An aspartate, the first of an adjacent pair near the end of a helix, lay at the centre of the site examined here. The target was a 4-oxalocrotonate tautomerase-like domain-containing protein from Gammaproteobacteria, and the binder was a nanobody. All structures and outcomes below were computed, and none came from an assay.

Target sequence: MPVIRITLTGEQPTPSQYRDLQQETTRLMAEVMAKRPAVTVVLVQSLPAMAWSIGGSVLDGLQRGAQVEIMVTAGTNSAQEKAAMIDATYKMLDDSLGPLPEASYVVIHEIAADAWGYGGVTQQARQGLSAAL

Starting nanobody: QVQLVESGGGSVQAGGSLRLSCAASGSNFIISTMGWYRQAPGKQRELVAAINRYLYPVYADFVKGRFTISRDNAKNTVYLQMNSLKPEDTAVYYCKARARSIEPYYGIDSYWGQGTQVTVSS

Here is the predicted structure of the unmutated complex.
Amino acid sequence: MPVIRITLTGEQPTPSQYRDLQQETTRLMAEVMAKRPAVTVVLVQSLPAMAWSIGGSVLDGLQRGAQVEIMVTAGTNSAQEKAAMIDATYKMLDDSLGPLPEASYVVIHEIAADAWGYGGVTQQARQGLSAAL
Amino acid sequence: QVQLVESGGGSVQAGGSLRLSCAASGSNFIISTMGWYRQAPGKQRELVAAINRYLYPVYADFVKGRFTISRDNAKNTVYLQMNSLKPEDTAVYYCKARARSIEPYYGIDSYWGQGTQVTVSS
């Protein structure tokens, strides 16, 4: 159900750091957002330091940048769950990649159920299938 | 609040070794990243090494394998093993920790130790 995109700058993560980010993000999505691990997708990519600015200034080469975009179906999470996810995700990123700037965003995109899906099936159609059972 | 207590500084001949320690104390805090910075007279404070809660270290280029950072999460203590010391390593070494409350929705703050002098004679 959810797709998470983690965008980083700074030194390239090791294979173990990639695995930890992917596993921790998947666990948080399950525990905080009540999303199924089996269909949780985590994408991790890096940008060159010069491609990342805060307040119009490129990040110091010693400081890592991180940003997270979380895609979920609209109406499937409360405001309280989203606030908890934003808090937990920032802290997980700071724990594993920090120190992070305060201007490190966690964005939750709530997508209409007919506007996305997996396995070639919309979330709206999957909701209809669950209701028919 | 978190308090940092540094130890292990001192004087040594070039080629010698020292081991710095920094213990973080407090209640209801999680220490995210711990590390060491140094400042020589007339220079800016610079990162030496840092280590996160997952025990992944980072090192400044000038370390070149001479120093090893490690961390004991149970004791909230970070160590810097400094080998093959050079006169250029003479500086005050500061411990830094990023810490957050166990309680949700509080921010993450940085704390500094008082510094420990390292002097390397040629």
């Amino acid at each position: 159900m959810p797709v998470i995109r983690i965008t980083l700058t700074g030194e390239q993560p090791t294979p173990s750091q990639y695995r930890d980010l992917q596993q921790e993000t998947t666990r948080l999505m399950a525990e905080v957002m009540a999303k199924r691990p089996a269909v949780t997708v985590v994408l991790v990519q890096s940008l060159p330091a010069m491609a990342w600015s805060i307040g119009g200034s490129v990040l110091d080469g010693l400081q890592r940048g991180a940003q997270v975009e979380i895609m979920v179906t609209a109406g499937t999470n409360s405001a309280q769950e989203k606030a908890a996810m934003i808090d937990a995700t920032y802290k997980m990123l700071d724990d594993s990649l920090g120190p992070l700037p305060e201007a490190s965003y966690v964005v939750i995109h709530e997508i209409a159920a007919d506007a996305w899906g997996y396995g070639g099936v919309t979330q709206q159609a999957r909701q209809g299938l669950s209701a028919a059972l | 609040q978190v308090q940092l207590v540094e130890s292990g500084g001192g004087s040594v001949q070039a080629g010698g070794s020292l081991r710095l320690s920094c213990a973080a104390s407090g209640s209801n805090f999680i220490i995210s990243t711990m590390g060491w910075y140094r400042q020589a007279p007339g220079k800016q404070r610079e990162l030496v090494a840092a280590i996160n809660r997952y025990l992944y270290p980072v090192y400044a280029d000038f370390v070149k394998g001479r120093f090893t950072i490690s961390r004991d999460n149970a004791k909230n203590t970070v160590y810097l093993q400094m080998n093959s010391l050079k006169p250029e390593d003479t500086a005050v070494y500061y411990c830094k920790a990023r810490a957050r409350s166990i309680e949700p929705y509080y921010g993450i703050d940085s704390y500094w130790g008082q510094g420990t002098q390292v002097t390397v004679s040629s």

Numbering runs sequentially along each chain rather than by an antibody scheme. In the starting model, that aspartate, Asp94, and its neighbour Asp95 met the binder's Ser32 in CDR1, Arg53 in CDR2, and Arg98 and Arg100 in CDR3. Each round altered the parent, meaning the best design up to that point.

## Round 1

T33I+R98E+P104M was inferior to the parent by the score. The binder's Arg98 had formed a salt bridge with the target's Asp94, whereas Thr33 and Pro104 only grazed the surface. A glutamate might repel Asp94, but the variant had no reliable pose in which to check this.

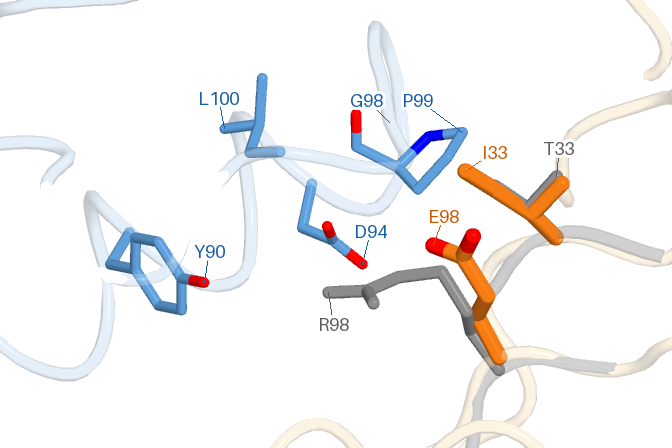
R98E and T33I overlaid on the parent's pose near the target's Asp94 and Pro99, with old side chains gray, new ones orange and target residues blue. Dashes in these pictures mark polar contacts in a single prediction; the text goes by what most predictions agree on, which may be fewer bonds.

## Round 2

S32V+N52F+R98Y was predicted to be harmful, and its placement was uncertain. It removed the binder's Ser32 hydrogen bond and Arg98 salt bridge to Asp94, along with Asn52's hydrogen bond to the target's Ser96 backbone. Greasier side chains probably suited this polar surface poorly.

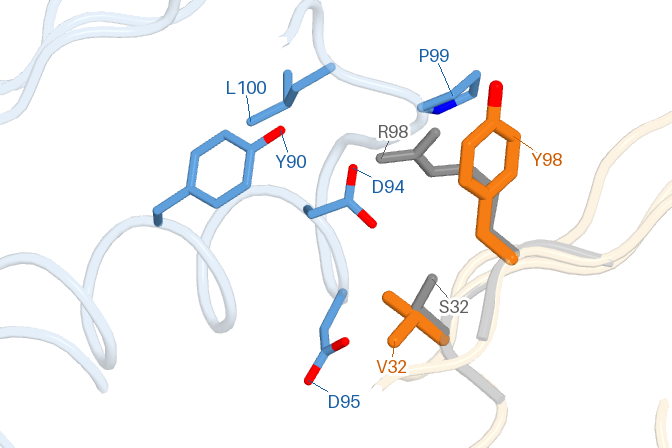
R98Y and S32V overlaid on the parent's pose near the target's Asp94 and Asp95.

## Round 3

Y54K, in CDR2, was far superior by the score and became the parent. The tyrosine had lain against the target's Asp20, Glu24, Asp95 and Ser96. Lysine kept the Ser96 contact and formed a backbone-to-backbone hydrogen bond with Asp95. A flexible, positive side chain plausibly suited these acidic surroundings better than a ring, although no salt bridge appeared in this model.

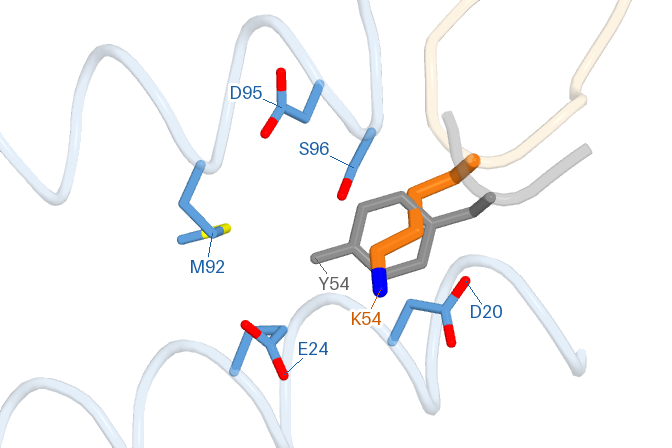
Y54K among the target's Asp20, Glu24, Asp95 and Ser96.

## Round 4

Y105G, in CDR3, was predicted to be harmless but brought no gain, so the parent stayed. Glycine gave up the ring's packing on the target's Ala83, Ala84 and Asp87 while keeping the backbone hydrogen bond to Asp87. The ring apparently contributed little.

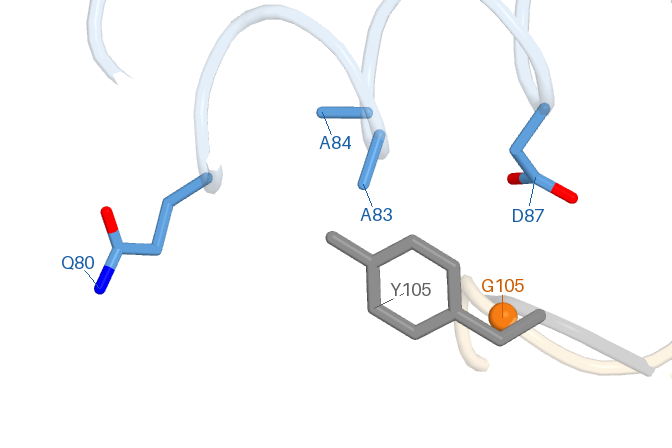
Y105G beside the target's Ala83, Ala84 and Asp87.

## Round 5

Y56F+R100Y+Y106S was predicted to be helpful and was carried forward. In CDR2, Phe56 lost the tyrosine's hydrogen bonds, including one to the target's Asp20, but still rested on Gln17. In CDR3, Tyr100 exchanged arginine's salt bridge with Asp95 for a hydrogen bond and packed on both Asp95 and Lys91, while Ser106 bonded to Lys91 through its side chain. The binder's Ser32 also gained hydrogen bonds to Asp95. Removing a positive charge beside Lys91 may have helped, though no substitution was isolated.

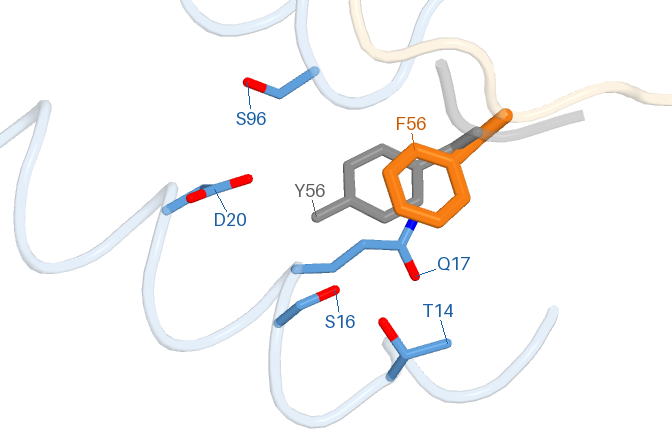
Y56F near the target's Ser16, Gln17 and Asp20.

## Round 6

By the score, N52L+R98Q+Y100M was far inferior, and no dependable pose emerged. In the parent, Asn52 had bonded to the target's backbone at Ser96 and Gly98, Arg98 to Tyr90 and Asp94, and Tyr100 to Asp95. Leucine and methionine cannot reproduce such bonds, and glutamine lacks arginine's charge, so the losses may have compounded.

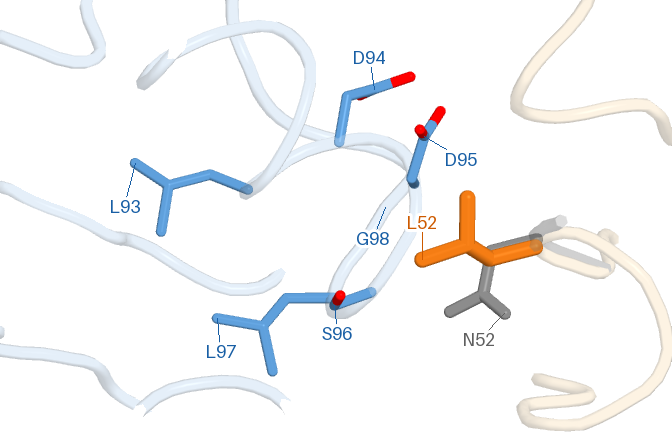
N52L overlaid on the parent's pose near the target's Asp95, Ser96 and Gly98.

## Round 7

A50F+R98F+I108K was predicted to be very harmful. Both phenylalanines packed on the target's Pro99, and Lys108 took over Arg98's hydrogen bond to Tyr90 and salt bridge with Asp94. However, isoleucine's packing on Tyr90 and Lys91 disappeared, as did the bonds from the binder's Ser32 to Asp95. A replacement salt bridge was apparently insufficient compensation.

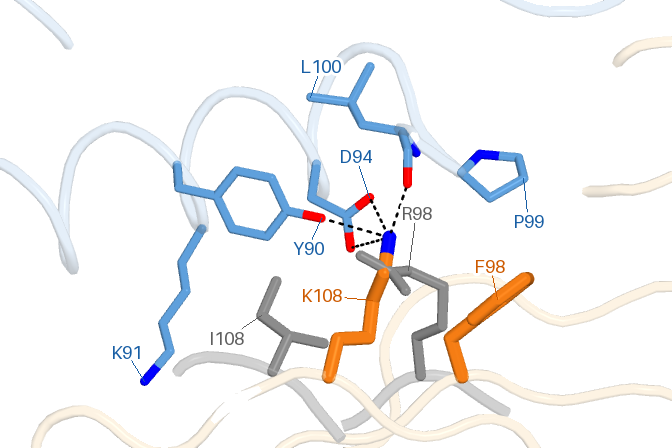
I108K and R98F near the target's Tyr90, Asp94 and Pro99.

## Round 8

R98H+G107S+I108T was also far inferior by the score, leaving the pose unresolved. These CDR3 positions had supplied the salt bridge to the target's Asp94, a backbone bond to Asp87, and packing on Tyr90, Lys91 and Asp94. Histidine is mostly uncharged and threonine offers less nonpolar surface than isoleucine, either of which could have mattered.

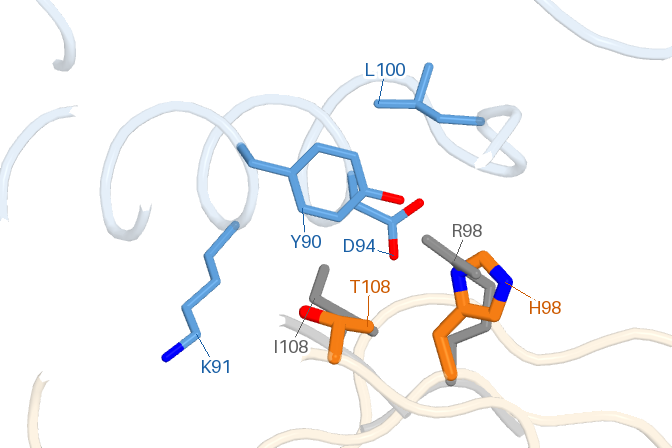
R98H and I108T near the target's Tyr90, Lys91 and Asp94.

## Round 9

For F56L+V58R+S106Y, the prediction was a harmful effect. Leu56 only brushed the target's Gln17, where phenylalanine had packed. Arg58 left valine's contact with Pro99 for Leu62 and came near the target's Arg64, a likely source of repulsion. Tyr106 traded serine's hydrogen bond to Lys91 for packing on Ala83, Ala84 and Asp87.

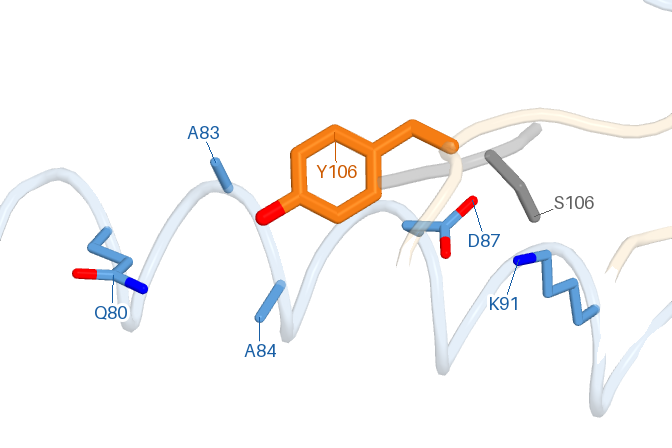
S106Y near the target's Ala83, Ala84, Asp87 and Lys91.

## Round 10

Y100D alone made the design far inferior by the score. The binder's tyrosine had packed on the target's Lys91 and Asp95 and hydrogen-bonded to the latter. The variant could not be placed with confidence, but a short acid would be expected to lose that packing and repel Asp95.

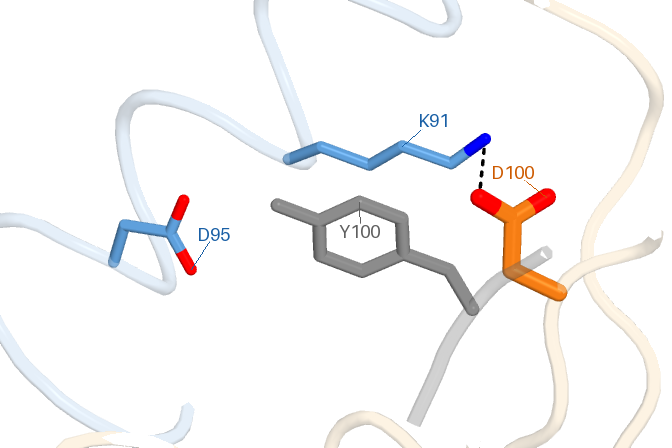
Y100D beside the target's Lys91 and Asp95.

## Round 11

N52A, in CDR2, left the score essentially unchanged and was not retained. Alanine lost asparagine's hydrogen bonds to the target's Ser96 and Gly98 backbone and made only glancing contact. The binder's Thr33 gained a bond to the Asp94 backbone, which perhaps offset the loss.

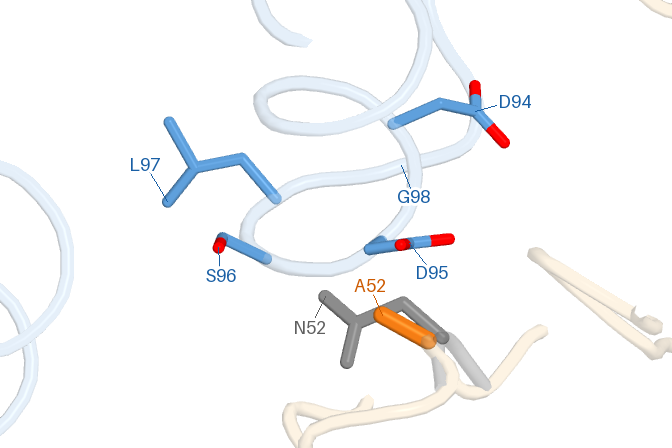
N52A beside the target's stretch from Asp94 to Gly98.

## Round 12

Y59I+Y100M+S101D was predicted to be strongly harmful. The nanobody adopted a different pose, with Met100 against the target's Glu31 and Val32 rather than Lys91 and Asp95. Ile59 and Asp101 made no lasting contact, and their predecessors had made little. Loss of the tyrosine's hold on Asp95 was a plausible, unisolated cause.

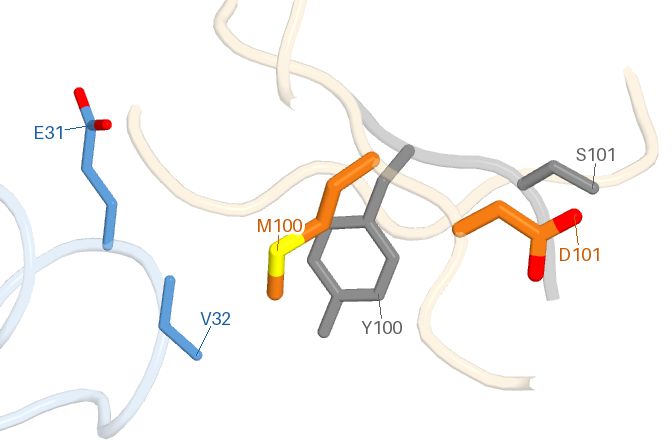
Y100M and S101D near the target's Glu31 and Val32, with the old binder overlaid on the new pose.

## Round 13

T33Y, in CDR1, proved inferior by the score. The ring extended threonine's packing on the target's Pro99 to Asp94 and Gly98, but the binder's neighbouring Ser32 lost its hydrogen bonds to Asp95. The added bulk probably displaced the loop from its polar partners.

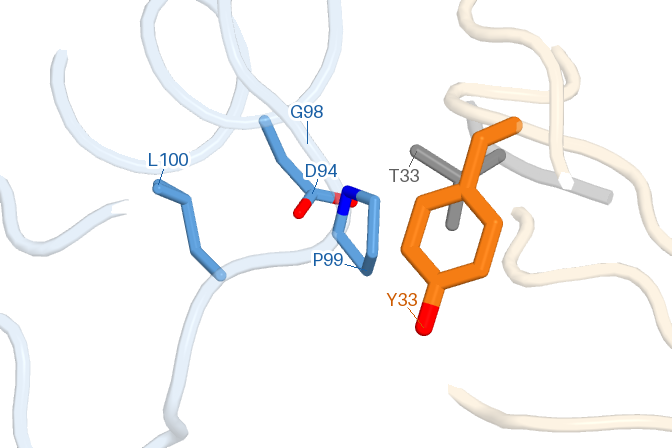
T33Y against the target's Asp94, Gly98 and Pro99.

## Round 14

R98S+P104S+Y105S was predicted to be very harmful and yielded no trustworthy pose. Serines replaced the arginine bridging to the target's Asp94, a proline that skimmed Asp87, and the ring on Ala83 and Ala84. Since that ring had been dispensable earlier, the lost Asp94 contact or a loosened CDR3 seemed likelier explanations.

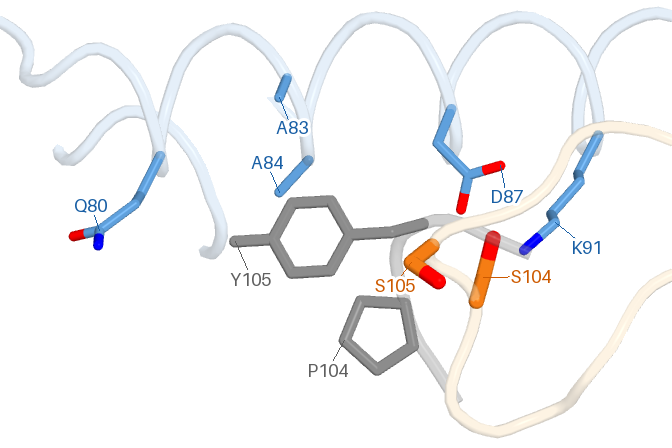
Y105S and P104S overlaid on the parent's pose near the target's Ala83, Ala84 and Asp87.

## Round 15

N52A+R98N+Y105G was superior by the score and became the parent. Asn98 replaced the salt bridge with a hydrogen bond and packing on the target's Asp94. Ala52 rested on Ser96 and Leu97, Gly105 kept the backbone bond to Asp87, and the binder's Thr33 gained hydrogen bonds to Asp94.

Smaller side chains may have let the loops settle more closely. N52A and Y105G had each been neutral alone, but R98N was never isolated, so the gain belonged to the combination. It did show that the binder's position 98 needed no positive charge in this setting.

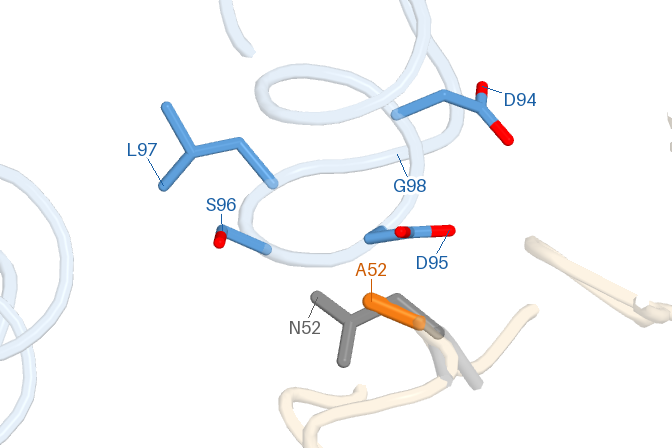
N52A near the target's Asp95, Ser96 and Leu97.

## Round 16

I102V, in CDR3, was predicted to be harmless, with no advantage over the parent, which was kept. Neither side chain touched the target consistently, so trimming a methyl group presumably mattered little.

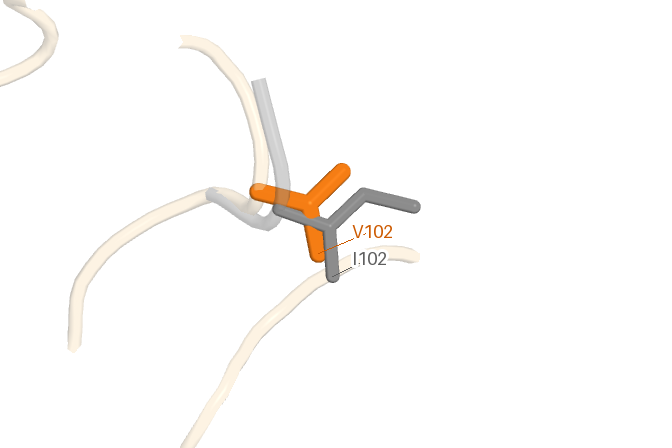
I102V, with no target residue near enough to be drawn.

## Round 17

F56Y+E103L+S106T was inferior by the score. The parent's Phe56 now packed on the target's Glu11, Gln17, Arg64 and Leu97. Tyrosine instead lay toward Ser16 and Asp20 and hydrogen-bonded to both, while the binder lost its backbone bonds to Arg64 and the Lys54 salt bridge with Asp20. The hydroxyl may have drawn the ring away and competed for Asp20. Thr106 also lost serine's bond to Lys91, so the cost could have been shared, whereas position 103 stayed peripheral.

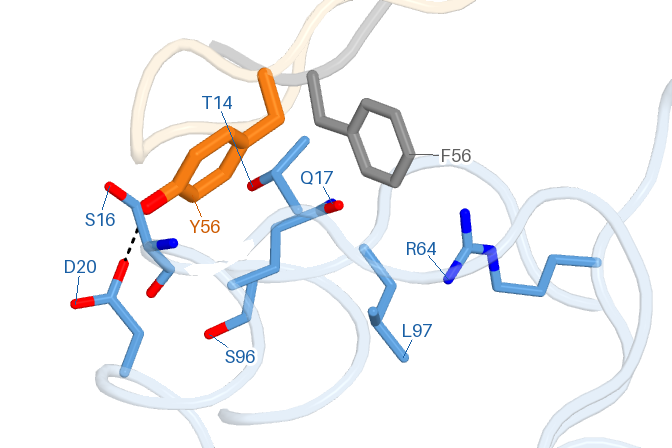
F56Y among the target's Ser16, Gln17, Asp20, Arg64 and Leu97.

## What the predictions favored

The best design came from round 15 and carried N52A+Y54K+Y56F+R98N+R100Y+Y105G+Y106S. It was far superior to the start by the score, and its interface was modelled with confidence.

Final nanobody: QVQLVESGGGSVQAGGSLRLSCAASGSNFIISTMGWYRQAPGKQRELVAAIARKLFPVYADFVKGRFTISRDNAKNTVYLQMNSLKPEDTAVYYCKANAYSIEPGSGIDSYWGQGTQVTVSS

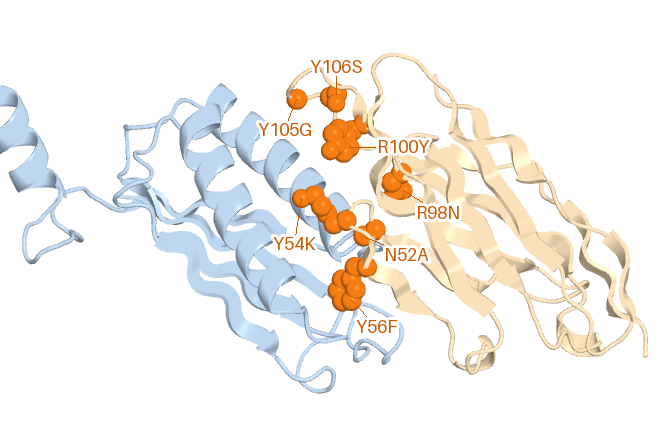
The whole final complex, with the target pale blue, the binder pale orange and side chains that differ from the start as orange spheres.

The predictions favored surrounding the target's Asp94 and Asp95 with polar partners: the binder's Ser32, Thr33, Arg53, Asn98 and Tyr100. Lysine at binder position 54, which finally paired with Asp20, gave the only large gain traceable to one substitution. Along the target's helix, the favored design had Ser106 bonding to Lys91, Gly105 and Gly107 offering their backbones to Asp87, and Ile108 covering Tyr90. At the nonpolar edge, it placed Ala52 and Phe56 against Leu97, and Ala50 and Val58 against Pro99.

The clearest things to avoid were an acid at binder position 100 and a bulky ring at 33. Combined substitutions also cautioned against large hydrophobic residues at 52 or 98, polar ones at 108, and a positive charge near the target's Arg64. Overall, the models preferred compact side chains that preserved the hydrogen bonds around the aspartate pair over bulk that merely added contact.